The target is the asialoglycoprotein receptor 2-like protein of Acipenser ruthenus, possibly just one domain of it.

Target sequence: MRRNLPVDTTQCRILHCRSSTLLRVCCPEKWVQFNGKCYYFSTDKMDWKSSRASCVSMGADLVIIKSEAEQRFLLNEAKAHAGNRYWIGLTDAVTEGAWLWVDGTPLNDKAKYWYGKEPDDWKEDEDSSGQDCADLLYMSDTLKVWSDQSCTQPPNRRICETMAVIIHI

Starting minibinder sequence: MTLESVKERLEQAEDPYELAMRRHKGSRLISRQLGSEGDDEADRIIQEMFEVKDRGELTEEVFQSFKDRVISIVERAERVAAQ

Computed backbone of the complex, before any changes:
């Protein structure tokens, strides 16, 4: 069931909600709800910094992936657009070689989904910017689908996340 | 990195995940010669390949045909660069 709910914020936007007997869990239009969060999969492409700014402008940030369940959900959603790459909220731009999520937390050793030997020795063949960012490419049969890329090239789609609006009935 | 090296890496790809990654690494060079339209064409080929794979229809012969199509775009970029 889908319906608009009043938004209890200073910003007007159209929401759609899933209702239960106890709760309404609401995400903006075109955002997908999972486990109390809302996710936006863009169709346009930007570099990493612009992608992050775009997410922030919508009251969100680039996605932070902290669990296998979240990784599986994101891959299942990305499957409909196989072959497309999406920026995620992971970068080593603050300290080279030290990967941090956009909230400043370090990458969890047990929730790393790098493809092959990523981040790999191929860094030495990239532009001299020294900043690397992670993207995600759906591949069947594996959760290990992150790659490191230059934050400025090439442009990718993006996955933004924000908390869902929860209304107790 | 050169278009010739991108083509060599693509030729050596052994599976669809390698092909997709190696094509992506060459995206800037392709776009420089063919514009976003040429880069988008390469993206569509990769998308189609994964759709075929998800249906269980990606045989070695069909994979090779996708590889050849991606390489053809790089060859077109090489021809434009040589003009």
């Amino acid at each position: 069931m889908r319906r608009n709910l009043p938004v209890d914020t200073t910003q007007c936007r159209i929401l759609h909600c899933r209702s239960s007997t106890l709760l309404r869990v609401c995400c903006p239009e075109k955002w997908v709800q999972f486990n109390g969060k809302c996710y936006y999969f863009s169709t346009d492409k930007m570099d990493w910094k612009s992608s992050r700014a775009s997410c922030v402008s919508m009251g969100a940030d680039l996605v932070i992936i902290k669990s296998e369940a979240e990784q599986r959900f994101l891959l299942n959603e990305a499957k409909a657009h196989a072959g497309n790459r999406y920026w995620i909220g992971l970068t080593d731009a603050v300290t080279e070689g030290a990967w941090l999520w956009v909230d400043g937390t370090p990458l969890n050793d047990k929730a790393k989904y790098w493809y092959g030997k990523e981040p790999d020795d191929w860094k030495e063949d990239e532009d001299s910017s020294g900043q690397d960012c992670a993207d995600l490419l759906y591949m069947s049969d594996t959760l290990k689908v992150w790659s490191d890329q230059s934050c400025t090239q090439p442009p990718n789609r993006r996955i933004c996340e924000t908390m869902a609006v929860i209304i107790h009935i | 990195m050169t278009l010739e090296s991108v083509k060599e890496r693509l030729e050596q790809a052994e599976d669809p995940y390698e092909l997709a990654m190696r094509r992506h690494k060459g995206s800037r060079l392709i776009s420089r010669q063919l514009g976003s339209e040429g880069d988008d064409e390469a993206d569509r080929i990769i998308q189609e390949m994964f759709e075929v794979k998800d249906r269980g229809e990606l045989t070695e012969e069909v994979f090779q045909s996708f590889k050849d199509r991606v390489i053809s775009i790089v060859e077109r970029a090489e021809r434009v660069a040589a003009q």

None of these binders has been made or tested, so every structure and every effect on binding is a prediction.

## Mutant 1

Problem: The template, meaning the best binder so far, is initially the starting design. What happens on mutating Y to F at position 17 in helix 2, with I to M at position 46 and K to M at position 53 in helix 3?

Solution: The modelled interface deteriorates, and the mutant has no reliable docked position. The binder's Y17 packs against the target's Y115 and M139 and hydrogen-bonds to S140, while its I46 and K53 only graze the target. Removing the tyrosine hydroxyl may matter, but no mutation can be blamed individually. The template stays.

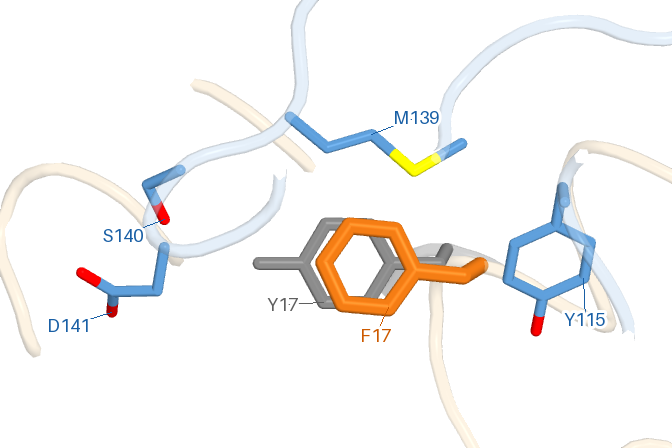
Y to F at position 17 with target Y115, M139, S140 and D141, showing the old side chain in gray, the new in orange and target residues in blue. Throughout, dashed lines are the polar contacts of just the one model drawn; only those that persist from model to model count as bonds in the text.

## Mutant 2

Problem: What does K to A at position 53 do alone?

Solution: It makes the modelled interface deteriorate sharply, leaving no trustworthy placement, and is discarded. K53 only brushes the target's S140 and D141, hardly enough to explain the loss. Its positive charge near D141, which both alanine and methionine lack, may contribute.

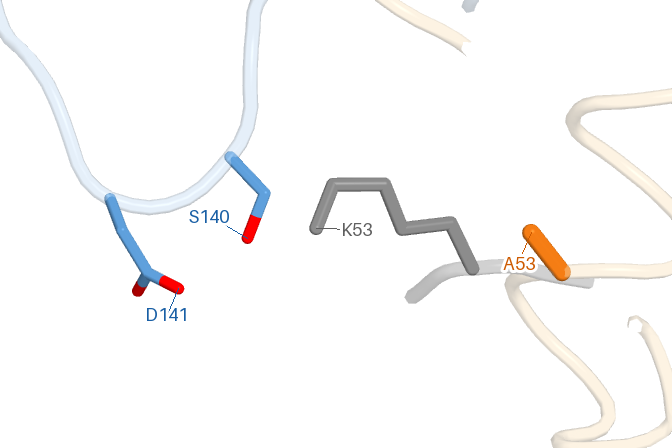
K to A at position 53 with target S140 and D141.

## Mutant 3

Problem: How does S to V at position 27, in helix 2, fare?

Solution: The modelled interface is essentially unchanged. Valine rests against the target's P154 as serine does, suggesting that either small side chain fits. Binder K25 gains packing on target Q149 without evident benefit, so serine stays.

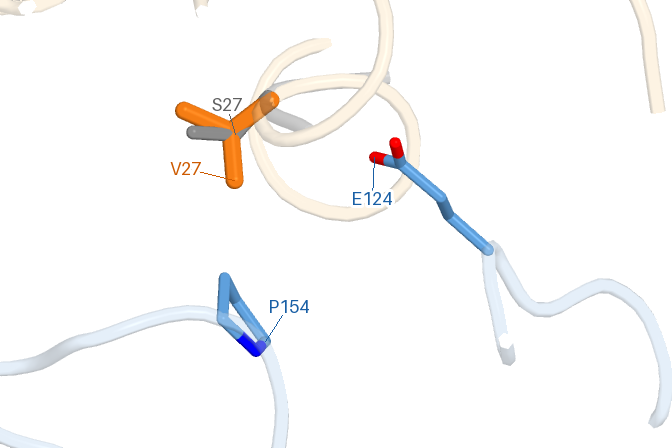
S to V at position 27 with target E124 and P154.

## Mutant 4

Problem: Helix 2 receives A to I at position 20, S to P at position 27 and R to F at position 28. What follows?

Solution: The modelled interface deteriorates greatly, and the mutant is dropped. In the template, A20 lightly touches the target's L137, S27 packs on its P154 and R28 on its Q153; the mutant cannot be placed with confidence. Proline may disrupt the helix, though the other mutations could also be responsible.

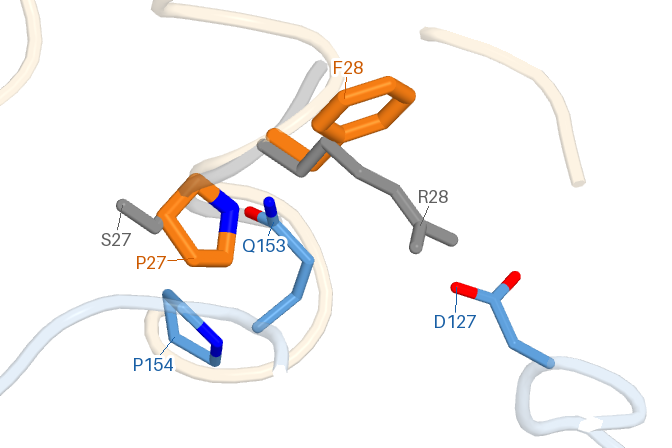
R to F at position 28 and S to P at position 27, laid onto the template's pose, with target D127, Q153 and P154.

## Mutant 5

Problem: What is the effect of D to T at position 54, in helix 3?

Solution: The modelled interface rates about the same. Aspartate skims the target's K79, Y138 and S140, whereas threonine makes no lasting contact. The binder shifts, bringing its Y17 against target Y138 and its M21 against target L137 and V145, with no net gain. The template is retained.

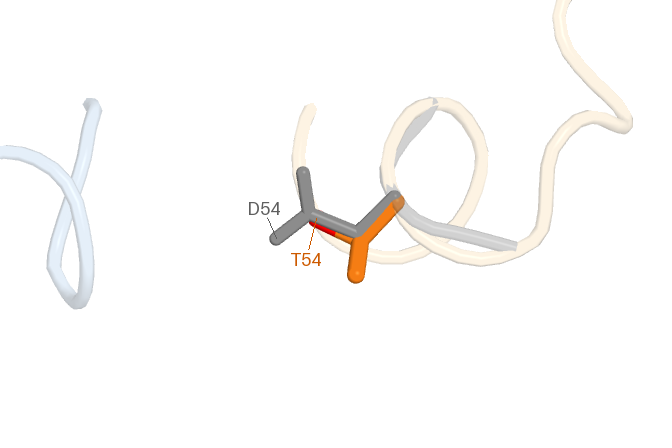
D to T at position 54, with the old binder laid onto the new pose and no target residue near enough to draw.

## Mutant 6

Problem: In helix 1, what comes of R to Y at position 9?

Solution: Little changes in the modelled interface, and arginine is kept. Both side chains pack on the target's W122, plausibly because a guanidinium group and an aromatic ring each offer tryptophan a flat face.

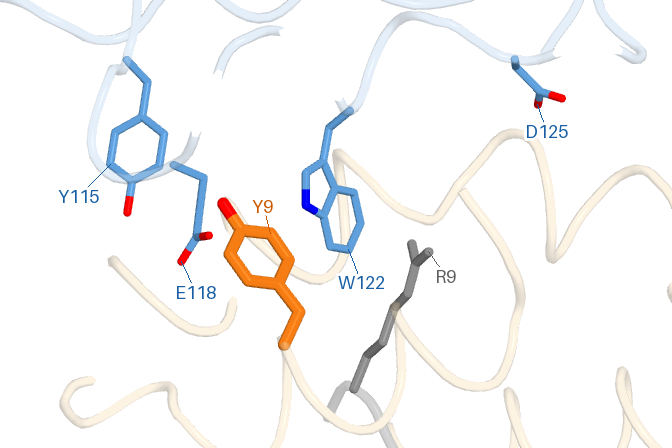
R to Y at position 9 with target Y115, E118, W122 and D125.

## Mutant 7

Problem: How does the complex respond to S to Q at position 36, in helix 3?

Solution: The modelled interface improves greatly, and this mutant becomes the template. Serine has no stable contact, while the longer glutamine just reaches the target's K45 and P155. Elsewhere, binder H24 gains hydrogen bonds to target D135 and, through its own backbone, Q149. The benefit may therefore be indirect, coming from better seating of helix 2.

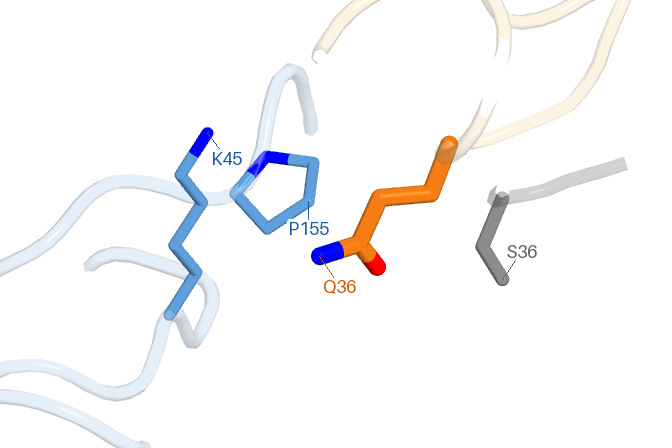
S to Q at position 36 with target K45 and P155.

## Mutant 8

Problem: With Q36 in place, what does R to M at position 9 do?

Solution: The modelled interface deteriorates, so R9 remains. Methionine still packs on the target's W122, and the binder even adds contacts, including a hydrogen bond from its Q47 to target N84. The contacts do not explain the decline, although methionine lacks the flat group that arginine and tyrosine share.

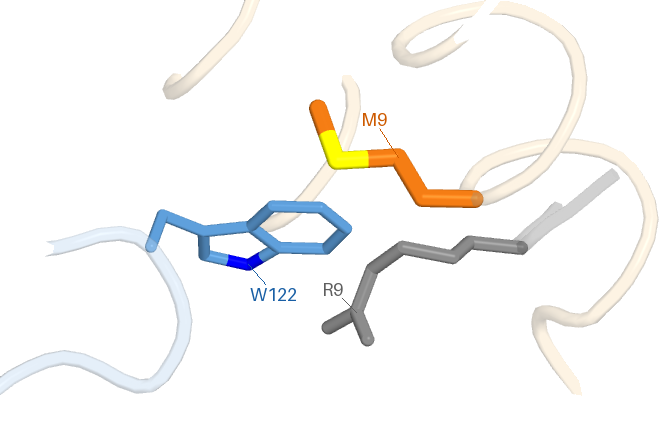
R to M at position 9 with target W122.

## Mutant 9

Problem: What results from Y to Q at position 17?

Solution: This mutation improves the modelled interface and is carried forward. In the current template, tyrosine packs on the target's M139 and T142. Glutamine keeps the M139 contact and hydrogen-bonds to the backbone of S140, against which binder K53 now packs. A flexible amide seems to suit this loop, combining packing with a polar contact.

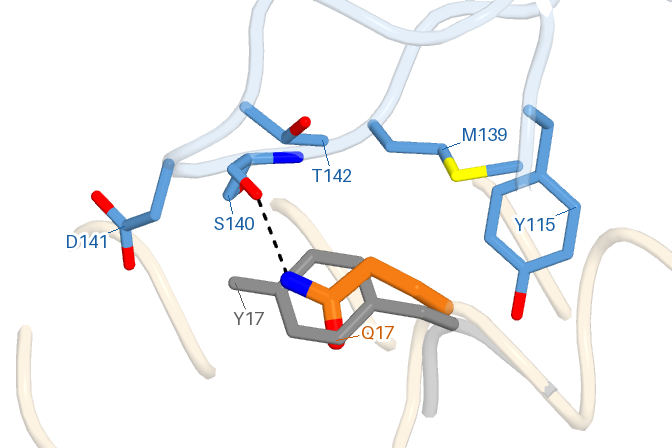
Y to Q at position 17 with target Y115, M139, S140, D141 and T142.

## Mutant 10

Problem: How does K to L at position 25, in helix 2, turn out?

Solution: The modelled interface deteriorates severely, with no dependable binding arrangement. K25 forms salt bridges with the target's E118 and D148, hydrogen-bonds to the D148 backbone and packs on W122. Leucine can supply neither the charge nor the side-chain hydrogen bond, which probably accounts for the loss. Lysine stays.

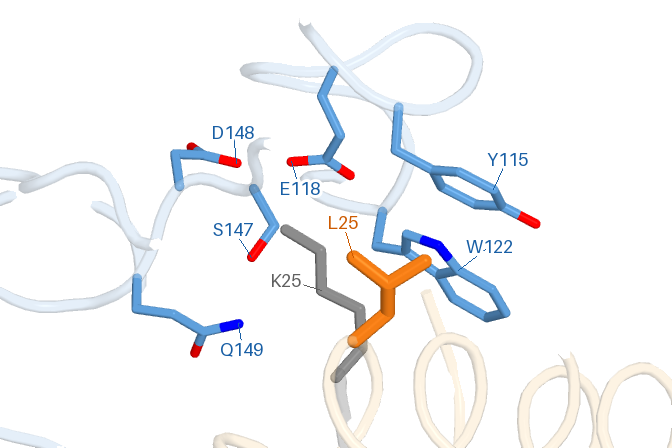
K to L at position 25 with target Y115, E118, W122, S147, D148 and Q149.

## Mutant 11

Problem: What about M to L at position 21, one helical turn earlier?

Solution: A large deterioration in the modelled interface rules this mutant out. Methionine lies against the target's Y115, M139 and S147, but leucine meets Y115 and E118 instead. Binder Q17 and K53 also lose contacts with target S140, despite some gains elsewhere. The site appears to need methionine's unbranched reach, beyond mere hydrophobicity.

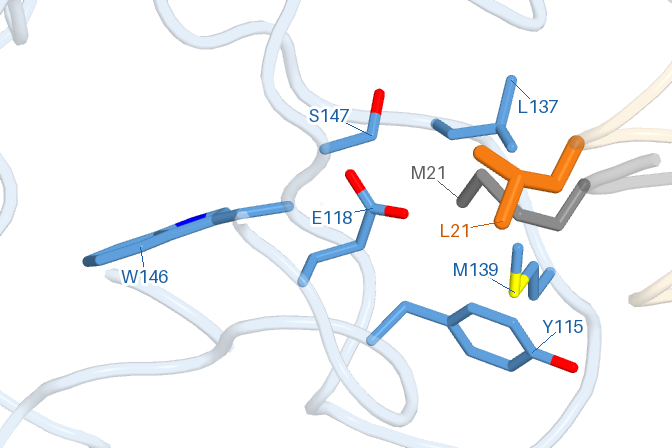
M to L at position 21 with target Y115, E118, L137, M139, W146 and S147.

## Mutant 12

Problem: In helix 3, what follows from F to A at position 50?

Solution: The modelled interface holds roughly level, and the template stands. Phenylalanine packs on the target's Y138, M139 and S140, and alanine on its A82 and M139. Binder K53 loses a salt bridge to target D141, while binder Q17 gains a hydrogen bond to the target's L137 backbone. Such exchanges may offset each other, and the ring seems dispensable.

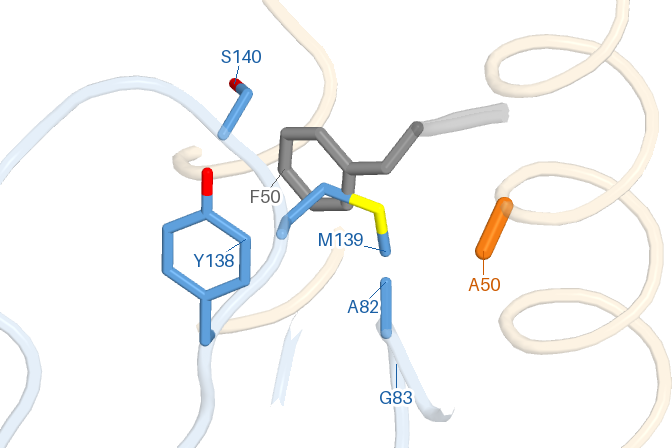
F to A at position 50 with target A82, G83, Y138, M139 and S140.

## Mutant 13

Problem: What is the combined effect of H to N at position 24 and L to Y at position 29, in helix 2, with F to L at position 50?

Solution: Together they improve the modelled interface, and all enter the template. Like histidine, N24 hydrogen-bonds to the target's D135, S147 and Q149, the last through its own backbone, but it also bonds to R85, where histidine only packs. An amide, being both donor and acceptor, may suit this mixed polar patch. Y29 grazes target D125, whereas L29 has no steady contact, and L50 preserves packing on target Y138 and M139. The credit cannot be assigned to any one mutation.

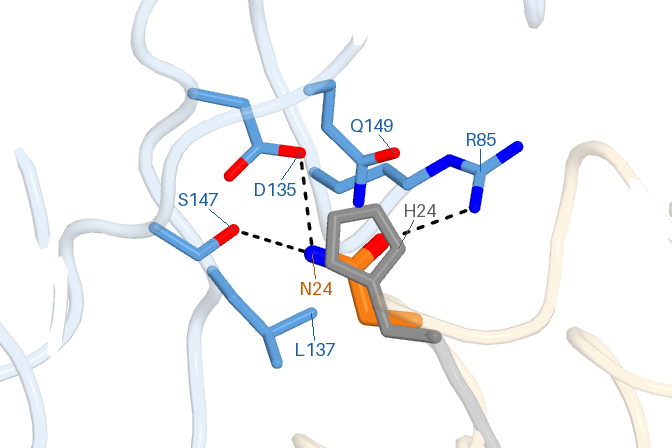
H to N at position 24 with target R85, D135, L137, S147 and Q149.

## Mutant 14

Problem: What happens with R to V at position 9, R to V at position 28 and, in helix 3, D to L at position 39?

Solution: The modelled interface deteriorates markedly, and none is adopted. V9 still packs on the target's W122 but lacks R9's salt bridge to E124. Position 28 keeps target Q153 and trades S150 for D125. L39 packs on target P155, giving up D39's salt bridge to R85. Lost charge pairing is a plausible cause, though the mutations are not separated.

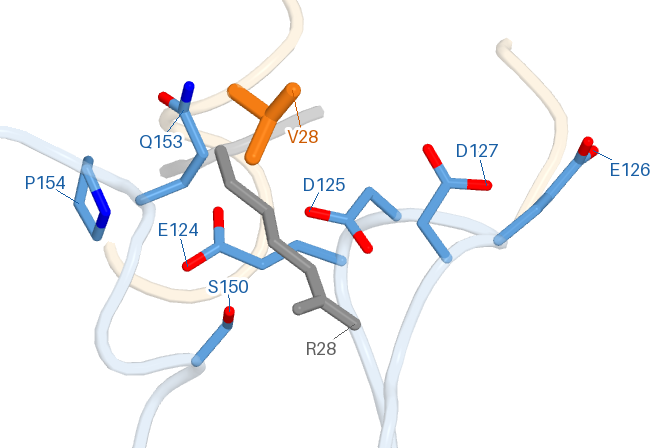
R to V at position 28 with target E124, D125, E126, D127, S150, Q153 and P154.

## Mutant 15

Problem: Helix 2 takes R to K at position 23, N to H at position 24 and G to A at position 26. What is the result?

Solution: Here the modelled interface deteriorates steeply, so the template is kept. K23, like R23, puts positive charge beside the target's R85. H24 bonds to target R85 and D135 but loses asparagine's contacts with S147 and L137, while A26 packs on target W122, which glycine only skims. Histidine serves in earlier templates, so its return may not explain the whole decline.

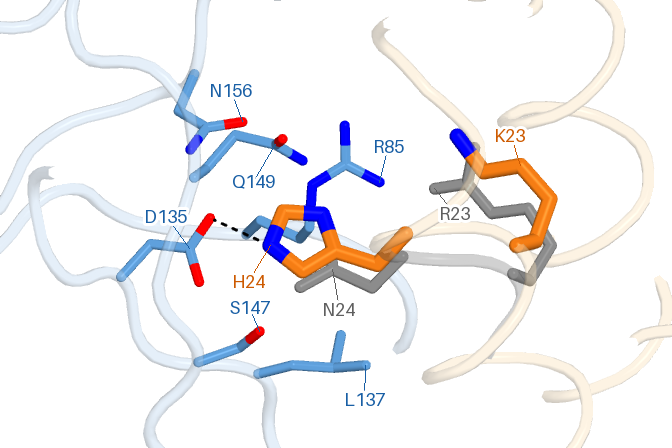
N to H at position 24 and R to K at position 23 with target R85, D135, L137, S147, Q149 and N156.

## What the predictions favor

The best design is mutant 13, which differs from the start by Q17, N24, Y29, Q36 and L50. Its modelled interface is confidently predicted and greatly improved.

Final sequence: MTLESVKERLEQAEDPQELAMRRNKGSRYISRQLGQEGDDEADRIIQEMLEVKDRGELTEEVFQSFKDRVISIVERAERVAAQ

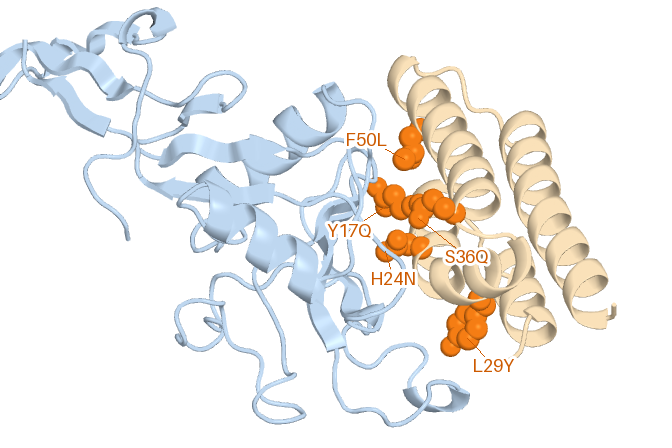
The whole final complex, with the target pale blue, the binder pale orange and side chains that differ from the start as orange spheres.

The predictions favor a binder centered on helix 2: glutamine at 17 for the target's M139 and S140, methionine at 21 against its Y115, L137 and M139, and lysine at 25 for its E118 and D148. Position 24 appears to need hydrogen bonding to target R85, D135 and S147, which asparagine supplies in the best combination.

Around this core, they favor glutamine at 36, lysine at 53 near target D141, and arginine at 9 against target W122, where tyrosine is also tolerated. Binder D39, D40 and D54 pair with target R85, K45 and K79 respectively, though their individual value is unestablished. Position 27 accepts serine or valine, and position 50 needs no aromatic ring.

The predictions argue against leucine at 21 or 25, methionine at 9 and alanine at 53. Less certainly, they discourage proline at 27 and replacing several charged contacts with hydrophobic ones.